# Nanobody design against a Cryobacterium DksA/TraR protein

The starting design was a 123-residue nanobody (VHH) modelled against a zinc finger DksA/TraR C4-type domain-containing protein from Cryobacterium, possibly a single domain of it. All structures and binding outcomes here were computed rather than measured.

Target sequence: MPSNPLTPDELHAFDLLLTEHRTEITDKIQGLADTFAGVQGARSDGSTDGAHDAEASSLRTEWSRMSKFQGEFATELDAIDRALARVADGSYGFCSRGGERIGQERLEYRPASELCIDCARQLESSRRR

Starting nanobody: QVQLQESGGGLVQAGGSLRVSCAASGRNFAALYAAWFRQAPGKEREFLAAMGLLGTTKYGDSVRGRFTISRDYAKNSVDLQLDGLRPEDTAVYYCAATYYFRGVPDPEAYSYWGQGTQVTVSS

In silico complex, binder last:
Amino acid sequence: MPSNPLTPDELHAFDLLLTEHRTEITDKIQGLADTFAGVQGARSDGSTDGAHDAEASSLRTEWSRMSKFQGEFATELDAIDRALARVADGSYGFCSRGGERIGQERLEYRPASELCIDCARQLESSRRR
Amino acid sequence: QVQLQESGGGLVQAGGSLRVSCAASGRNFAALYAAWFRQAPGKEREFLAAMGLLGTTKYGDSVRGRFTISRDYAKNSVDLQLDGLRPEDTAVYYCAATYYFRGVPDPEAYSYWGQGTQVTVSS
């Protein structure tokens, strides 16, 4: 592997940042799981056998919204874990597609980035086909 | 939770210099994106400077060229060097921080705030 584009102090700073982001996302996932348990309990207690009331409809809407957020948080958590793995193996800061250094502002705005801006744009273009 | 503490304020004559420092307790400040604001009596908080983890800086127009933001990794602090001070620089100086760098003047972009340090510039 080429030498890391970040200094040891900078790598340490991003390791801590990513770890803190991971904690925040994990907390959000746990909070959502607690809310799901409450929604599931209300559905069980409320019985949906043959019911068409507004309460049952409101709970289904809330369940769908919560499930969407859970998927989004899980995706973000996975990206963070991959970034932490790249810190550990010495490849953090390199574009995983072309090996170029990821730009400074891109890393500062999106610390879990795996691709430089050019490769990210190319990937988005190919997915539209 | 992060608690920020400013230090280094005081009384200085016009044309003088001060260095204000911001330290974090409970967490390594190196992982926080930091900014300095100030607030004079009867005015809204004014953005002074921000620094990202890789050294990207932004400055408010009123202080560009006179104030310099820097990190001290050994002291776990983010400092603001105040040069060429004028009486209109008299204010409470606040440290702010967040895990999400935006480099913006909006105080609502920052999650953590210190209690402030007074800087008074006499004629």

Numbering is sequential along each chain and follows no antibody scheme. The nanobody sat across two largely helical stretches of the target, Leu6 to Glu24 and Gln104 to Tyr109, where hydrophobic side chains lay among glutamates.

In CDR1, Arg27 formed a salt bridge with target Glu20, while Asn28, Ala31 and Tyr33 covered target Leu16 and Leu17. In CDR2, Leu53 and Leu54 packed around target Phe14 and, with Thr56, made hydrogen bonds in the region of target Gln104 and Glu108. CDR3 spanned both stretches, with Tyr99 and Tyr100 on the first and Phe101 and Arg102 on the second.

Every substitution below was made in the nanobody, and each trial was built on and compared with the running best.

## Trial 1: p.Tyr99Lys

Predicted affinity increased with p.Tyr99Lys in CDR3. The tyrosine had rested on target Leu17 and Glu20. Lysine gave up Leu17, kept Glu20, and added a salt bridge to target Glu24 and a backbone hydrogen bond to His21. Elsewhere, nanobody Lys58 paired with target Glu105. A positive charge suits this acidic patch, but the gain may have come from the new backbone contact instead. This variant became the running best.

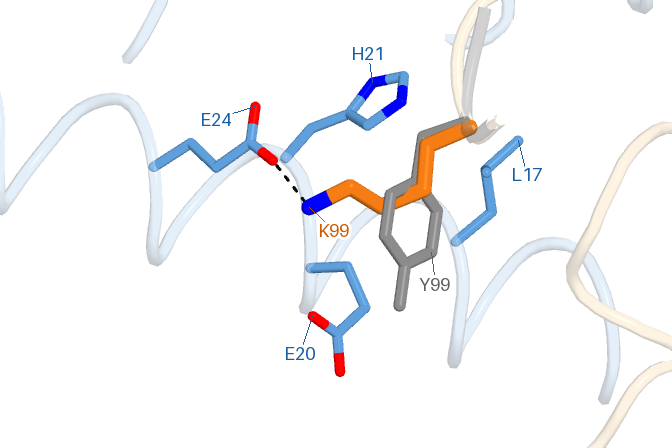
The p.Tyr99Lys site, with the old side chain in gray, the new one in orange and target Leu17, Glu20, His21 and Glu24 in blue. These views use one predicted model apiece and draw its polar contacts as dashes; only those that persist from model to model count as bonds in the text.

## Trial 2: p.Tyr100Leu + p.Phe101Tyr

The CDR3 pair p.Tyr100Leu + p.Phe101Tyr ranked far worse and was dropped. Tyr100 had lain against target His21 and hydrogen-bonded to Glu24, while Phe101 had packed against target Glu108 and Tyr109. The variant could not be placed reliably. Leucine cannot supply the side-chain hydrogen bond, but the trial did not separate the two substitutions.

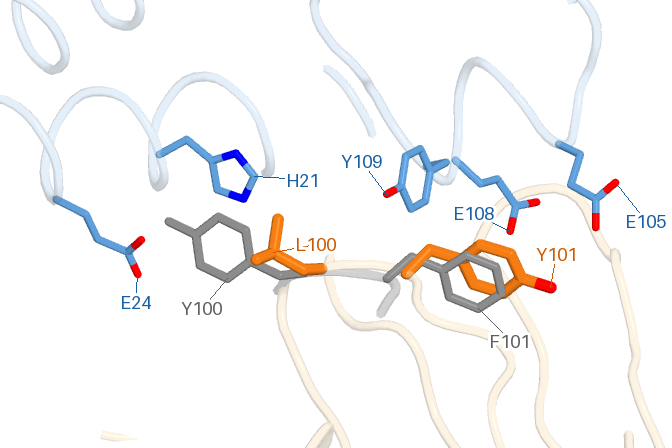
The p.Tyr100Leu + p.Phe101Tyr sites near target His21, Glu24, Glu108 and Tyr109.

## Trial 3: p.Leu54Gln + p.Phe101Tyr

With p.Leu54Gln + p.Phe101Tyr, the modelled interface deteriorated, and the running best stood. Leu54 in CDR2 had nestled among target Leu6, Glu10, Phe14, Gln104, Leu107 and Glu108. Glutamine kept much of this packing but lost that with the glutamates, while Tyr101 met the same partners as the phenylalanine. A polar amide may suit this largely hydrophobic site less well, although its own effect was not isolated.

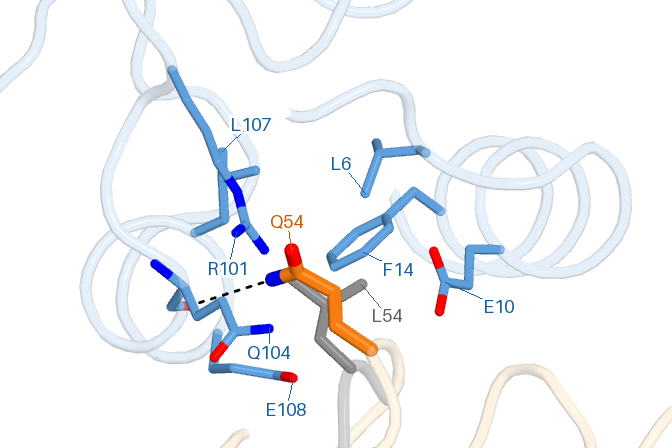
The p.Leu54Gln site among target Leu6, Glu10, Phe14, Gln104, Leu107 and Glu108.

## Trial 4: p.Phe101Tyr

On its own, p.Phe101Tyr underperformed in silico and was not kept. The ring still lay against target Glu108 and Tyr109, but the added hydroxyl found no hydrogen bond on the target, and nanobody Lys58 lost its salt bridge to target Glu105. The hydroxyl may have unsettled this region. This substitution alone could therefore account for the decline in trial 3.

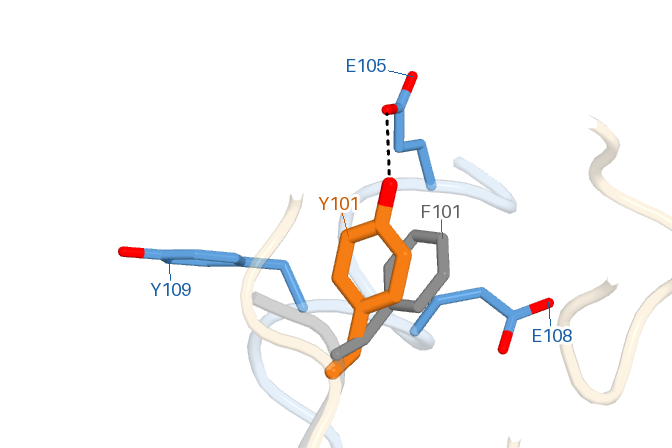
The p.Phe101Tyr site beside target Glu105, Glu108 and Tyr109.

## Trial 5: p.Leu53Pro

In CDR2, p.Leu53Pro was predicted to be severely damaging and was discarded. Leu53 had packed against target Phe14 and Leu17, with its backbone hydrogen-bonded to Glu108. No dependable binding geometry emerged for the variant. Proline has less reach, lacks a backbone NH and restricts the loop, so it probably could not reproduce the leucine's fit.

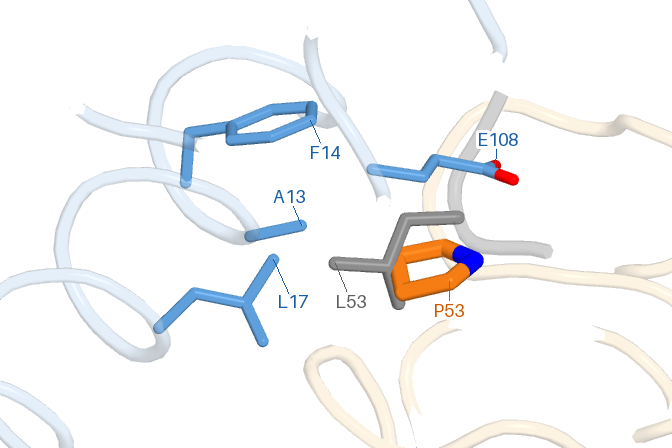
The p.Leu53Pro site near target Ala13, Phe14, Leu17 and Glu108.

## Trial 6: p.Thr56Asn

Predicted affinity decreased sharply with p.Thr56Asn, so the running best was unchanged. This CDR2 threonine had hydrogen-bonded to target Gln104 and Glu108, and without it the nanobody's position became uncertain. Asparagine also forms hydrogen bonds, but its polar atoms sit farther from the backbone, which suggests that geometry mattered as well as polarity.

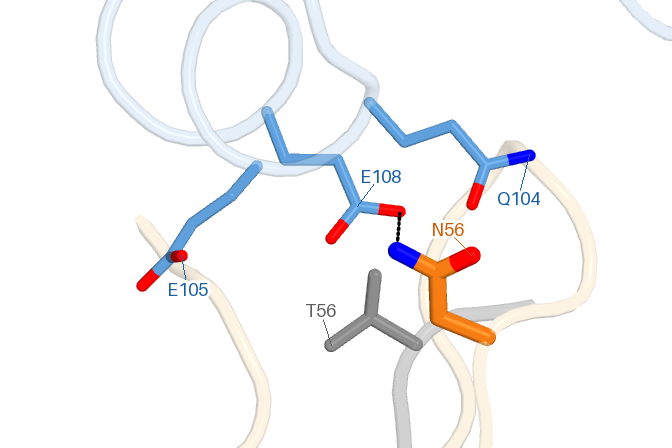
The p.Thr56Asn site facing target Gln104, Glu105 and Glu108.

## Trial 7: p.Ala31Gly

The CDR1 substitution p.Ala31Gly ranked better and was carried forward. Alanine had pressed against target Leu16, whereas glycine only grazed Ala13, Leu16 and Leu17. Meanwhile, nanobody Leu53 and the framework residue Tyr73 both gained packing on target Ala13. Removing the methyl group may have let the surrounding residues settle closer to the helix.

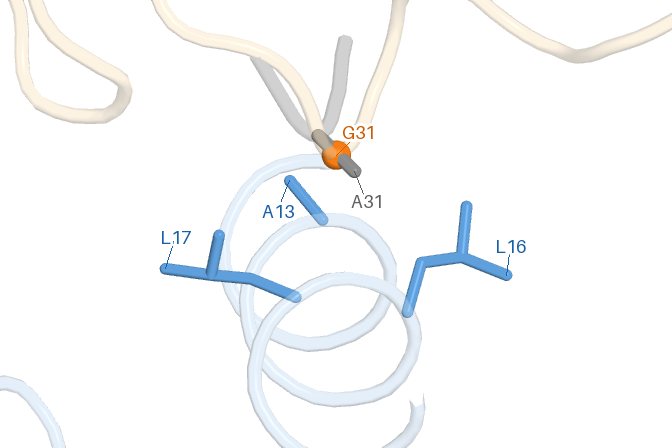
The p.Ala31Gly site opposite target Ala13, Leu16 and Leu17.

## Trial 8: p.Arg102Lys

The ranking was essentially unchanged by p.Arg102Lys, which was not adopted. Arginine and lysine at this CDR3 position both made only glancing contact with target Tyr109. Exchanging one long, positive side chain for another at the rim of the interface apparently mattered little.

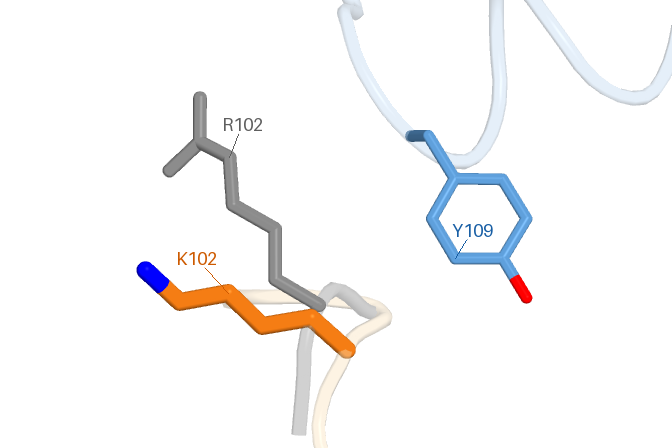
The p.Arg102Lys site next to target Tyr109.

## Trial 9: p.Leu53Phe

The variant carrying p.Leu53Phe ranked far worse and was set aside. In the running best, Leu53 fitted against target Ala13, Phe14 and Leu17, while phenylalanine yielded no trustworthy model of the complex. Its broad, rigid ring may have been too bulky. Together with the proline result, this suggested that the site required a particular shape as well as a hydrophobic side chain.

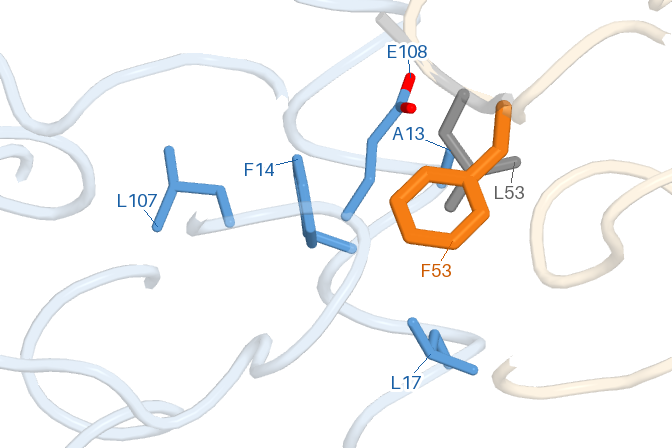
The p.Leu53Phe site among target Ala13, Phe14, Leu17, Leu107 and Glu108.

## Trial 10: p.Tyr100Pro

A large drop in predicted affinity followed p.Tyr100Pro, and the running best was retained. The tyrosine had packed on target His21 and Glu24 and hydrogen-bonded to the latter. The proline variant had no well-defined placement. Like leucine in trial 2, proline lacks both the aromatic ring and the hydroxyl, and it may also have distorted CDR3.

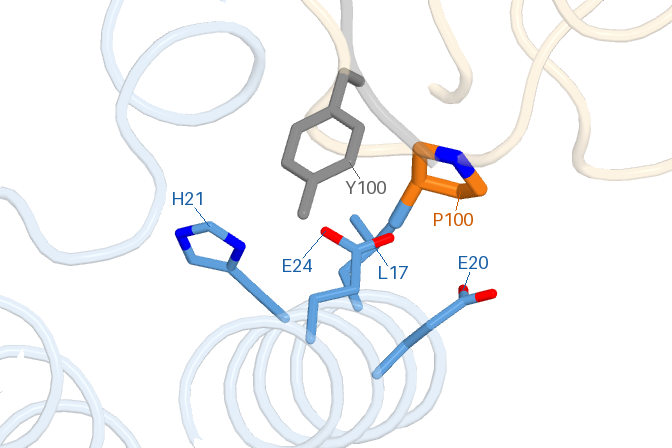
The p.Tyr100Pro site near target Leu17, Glu20, His21 and Glu24.

## Trial 11: p.Gly31Asn

The modelled interface deteriorated with p.Gly31Asn, so glycine stayed. Asparagine packed against target Leu16 and Leu17, which glycine had only brushed. However, nanobody Leu53 lost target Ala13, and Tyr73 lost both Asp9 and Ala13. As with alanine, a side chain here seemed to gain local contact at its neighbours' expense.

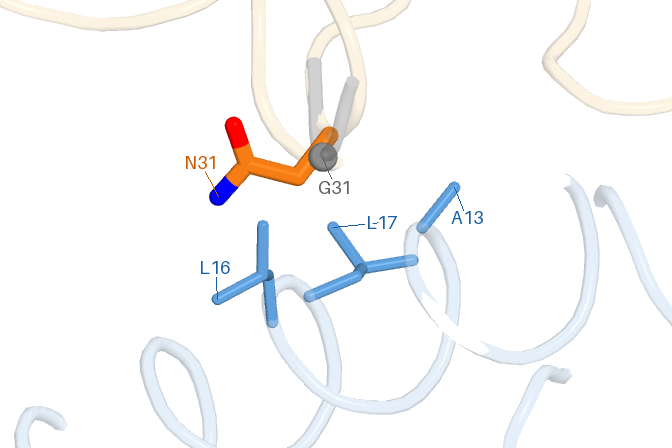
The p.Gly31Asn site opposite target Ala13, Leu16 and Leu17.

## Trial 12: p.Leu54Asp

In silico, p.Leu54Asp underperformed by a wide margin and was not retained. Leucine had filled the site lined by target Leu6, Phe14 and Leu107, and the aspartate variant could not be positioned with confidence. A short, charged side chain would probably be costly to bury there and might be repelled by target Glu10 and Glu108.

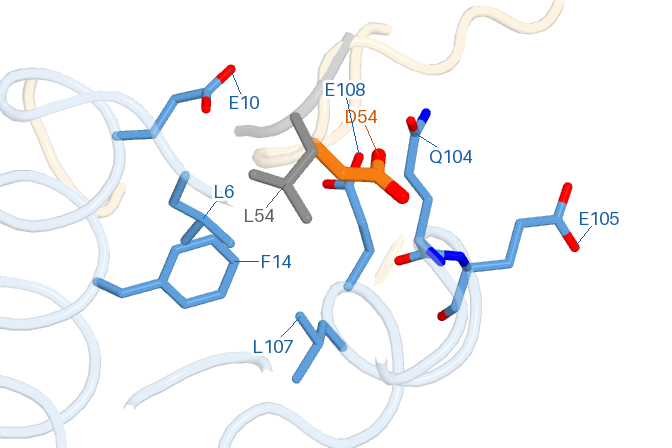
The p.Leu54Asp variant laid onto the earlier design's pose, with target Leu6, Glu10, Phe14, Leu107 and Glu108.

## Trial 13: p.Tyr33Phe

In CDR1, p.Tyr33Phe was predicted to be tolerated, ranking about level with the running best without replacing it. Phenylalanine kept the packing on target Leu17 and Glu108 but lost the hydrogen bond to the Glu108 backbone. Nanobody Gly55 gained a backbone hydrogen bond to that glutamate, Thr56 stopped packing against it, and Lys99 picked up target His21. The hydroxyl appeared dispensable, perhaps because these shifts compensated.

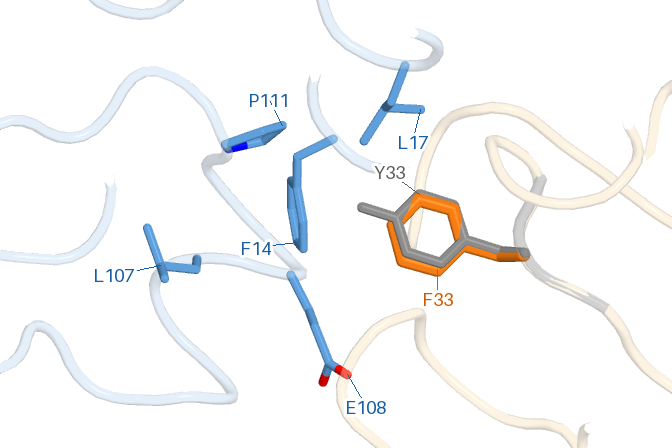
The p.Tyr33Phe site near target Phe14, Leu17, Glu108 and Pro111.

## Trial 14: p.Lys99Phe + p.Phe101Tyr

Combining p.Lys99Phe + p.Phe101Tyr greatly decreased predicted affinity, and neither was kept. Lys99 had formed salt bridges with target Glu20 and Glu24, and Phe101 had rested on target Glu108 and Tyr109. The variant gave no reliable complex to inspect. Tyr101 had already been unfavorable alone, so the loss could not be assigned to position 99.

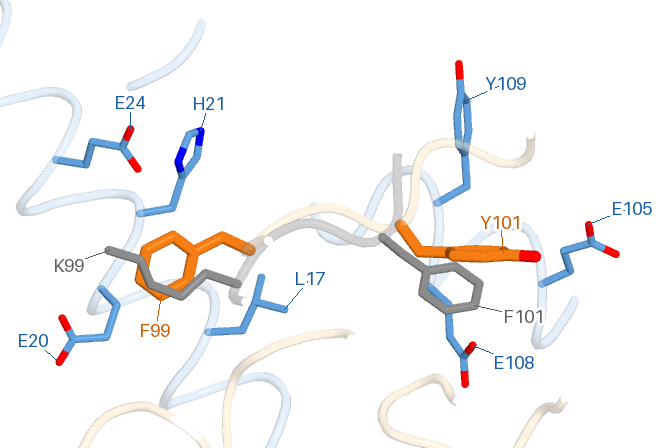
The p.Lys99Phe + p.Phe101Tyr sites with target Glu20, His21, Glu24, Glu108 and Tyr109.

## Trial 15: p.Arg27Leu + p.Tyr33Asn

The CDR1 pair p.Arg27Leu + p.Tyr33Asn ranked far worse and was dropped. It removed the charge that had paired with target Glu20 and the ring that had covered target Leu17 and Glu108, leaving the binding mode unresolved. Either loss, or both, could have been responsible.

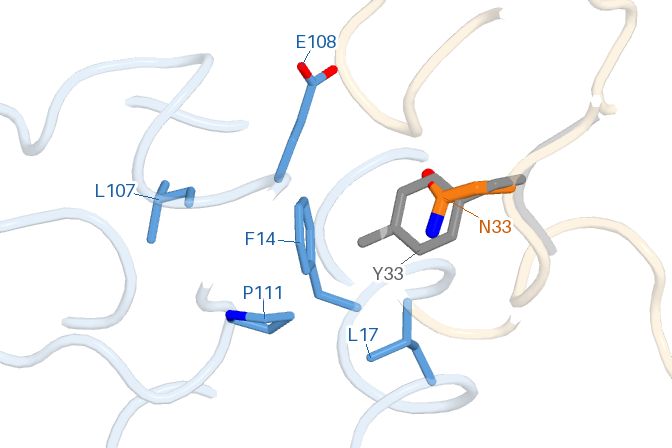
The p.Tyr33Asn site near target Phe14, Leu17, Glu108 and Pro111.

## Trial 16: p.Thr57Ala + p.Pro105Glu

Together, p.Thr57Ala + p.Pro105Glu outperformed the running best in silico and replaced it. Neither nanobody position, 57 in CDR2 or 105 in CDR3, touched the target consistently before or after. Elsewhere, nanobody Thr56 lost a backbone hydrogen bond to target Glu108. The contacts did not explain the gain. An effect on loop conformation was possible, but neither substitution could be credited separately.

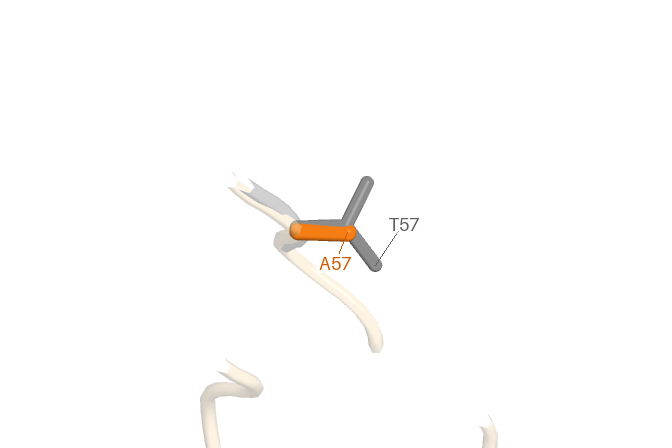
The p.Thr57Ala site, with no target residue close enough to be drawn.

## Trial 17: p.Ala30Gly + p.Lys99Phe

The pair p.Ala30Gly + p.Lys99Phe was predicted to be strongly damaging and was not adopted. In CDR1, alanine's packing on target Ala13 dwindled to a light touch. Phe99 lay against target Glu20 and His21 without the lysine's salt bridges or backbone hydrogen bond. Nanobody Thr56 and Tyr73 also lost packing on target Glu108 and Asp9, respectively, and Tyr100 lost its hydrogen bond to target Glu24. Such scattered losses suggested a broader loosening of the fit.

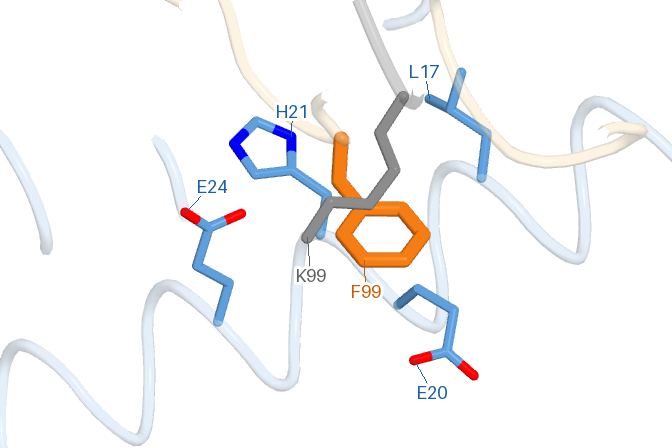
The p.Lys99Phe site in the paired variant, with target Leu17, Glu20, His21 and Glu24.

## Trial 18: p.Lys99Phe

Alone, p.Lys99Phe left predicted affinity about the same, and lysine was retained. Phenylalanine gave up the salt bridges to target Glu20 and Glu24, but packed on Leu17 and Glu20 and kept the backbone hydrogen bond to His21. Packing may have substituted for charge pairing. The loss in trial 17 therefore pointed to p.Ala30Gly, by itself or in combination with the phenylalanine.

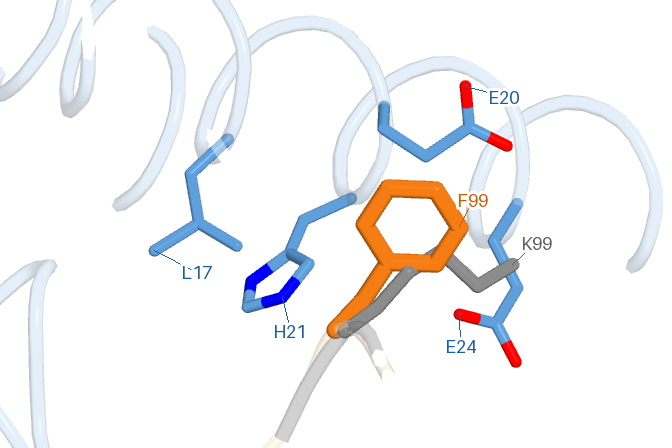
The p.Lys99Phe site with target Leu17, Glu20, His21 and Glu24.

## The final design

The overall best came from trial 16 and carried p.Ala31Gly + p.Thr57Ala + p.Tyr99Lys + p.Pro105Glu. It ranked far better than the starting design, although its interface was predicted with only moderate confidence.

Final nanobody: QVQLQESGGGLVQAGGSLRVSCAASGRNFAGLYAAWFRQAPGKEREFLAAMGLLGTAKYGDSVRGRFTISRDYAKNSVDLQLDGLRPEDTAVYYCAATKYFRGVEDPEAYSYWGQGTQVTVSS

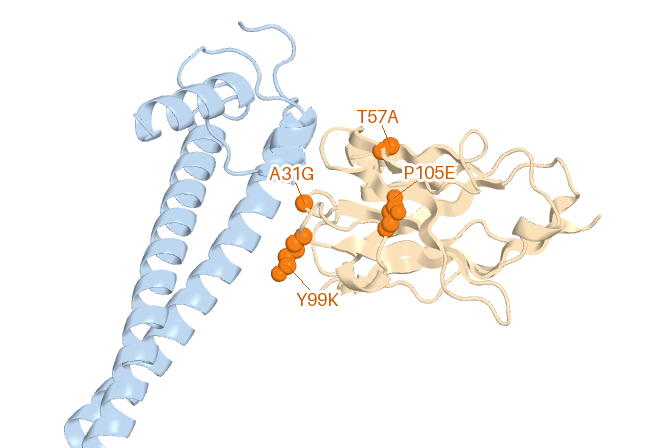
The final complex, with the target in pale blue, the nanobody in pale orange and side chains that differ from the start as orange spheres.

## What the target wants from a binder

The predictions favored a closely fitted CDR2, with leucines at 53 and 54 around target Phe14 and threonine at 56 hydrogen-bonding to target Gln104 and Glu108. They disfavored proline or phenylalanine at 53, aspartate at 54 and asparagine at 56.

In CDR1, they favored glycine over alanine or asparagine at 31, and probably alanine over glycine at 30. Either tyrosine or phenylalanine served at 33, over target Leu17. Arg27 kept its salt bridge to target Glu20, but was never tested alone.

In CDR3, they favored keeping Tyr100 against target His21 and Glu24, avoiding proline there, and using phenylalanine rather than tyrosine at 101. Position 99 accepted lysine or phenylalanine, each with a backbone hydrogen bond to target His21, so positive charge appeared optional. Arginine and lysine were comparable at 102, and nanobody Ala57 and Glu105 were supported only as a pair.

Overall, the predictions favored well-shaped hydrophobic side chains on the target's nonpolar patch, accurately placed hydrogen bonds to its rim, and minimal bulk opposite target Ala13, Leu16 and Leu17 at nanobody position 31.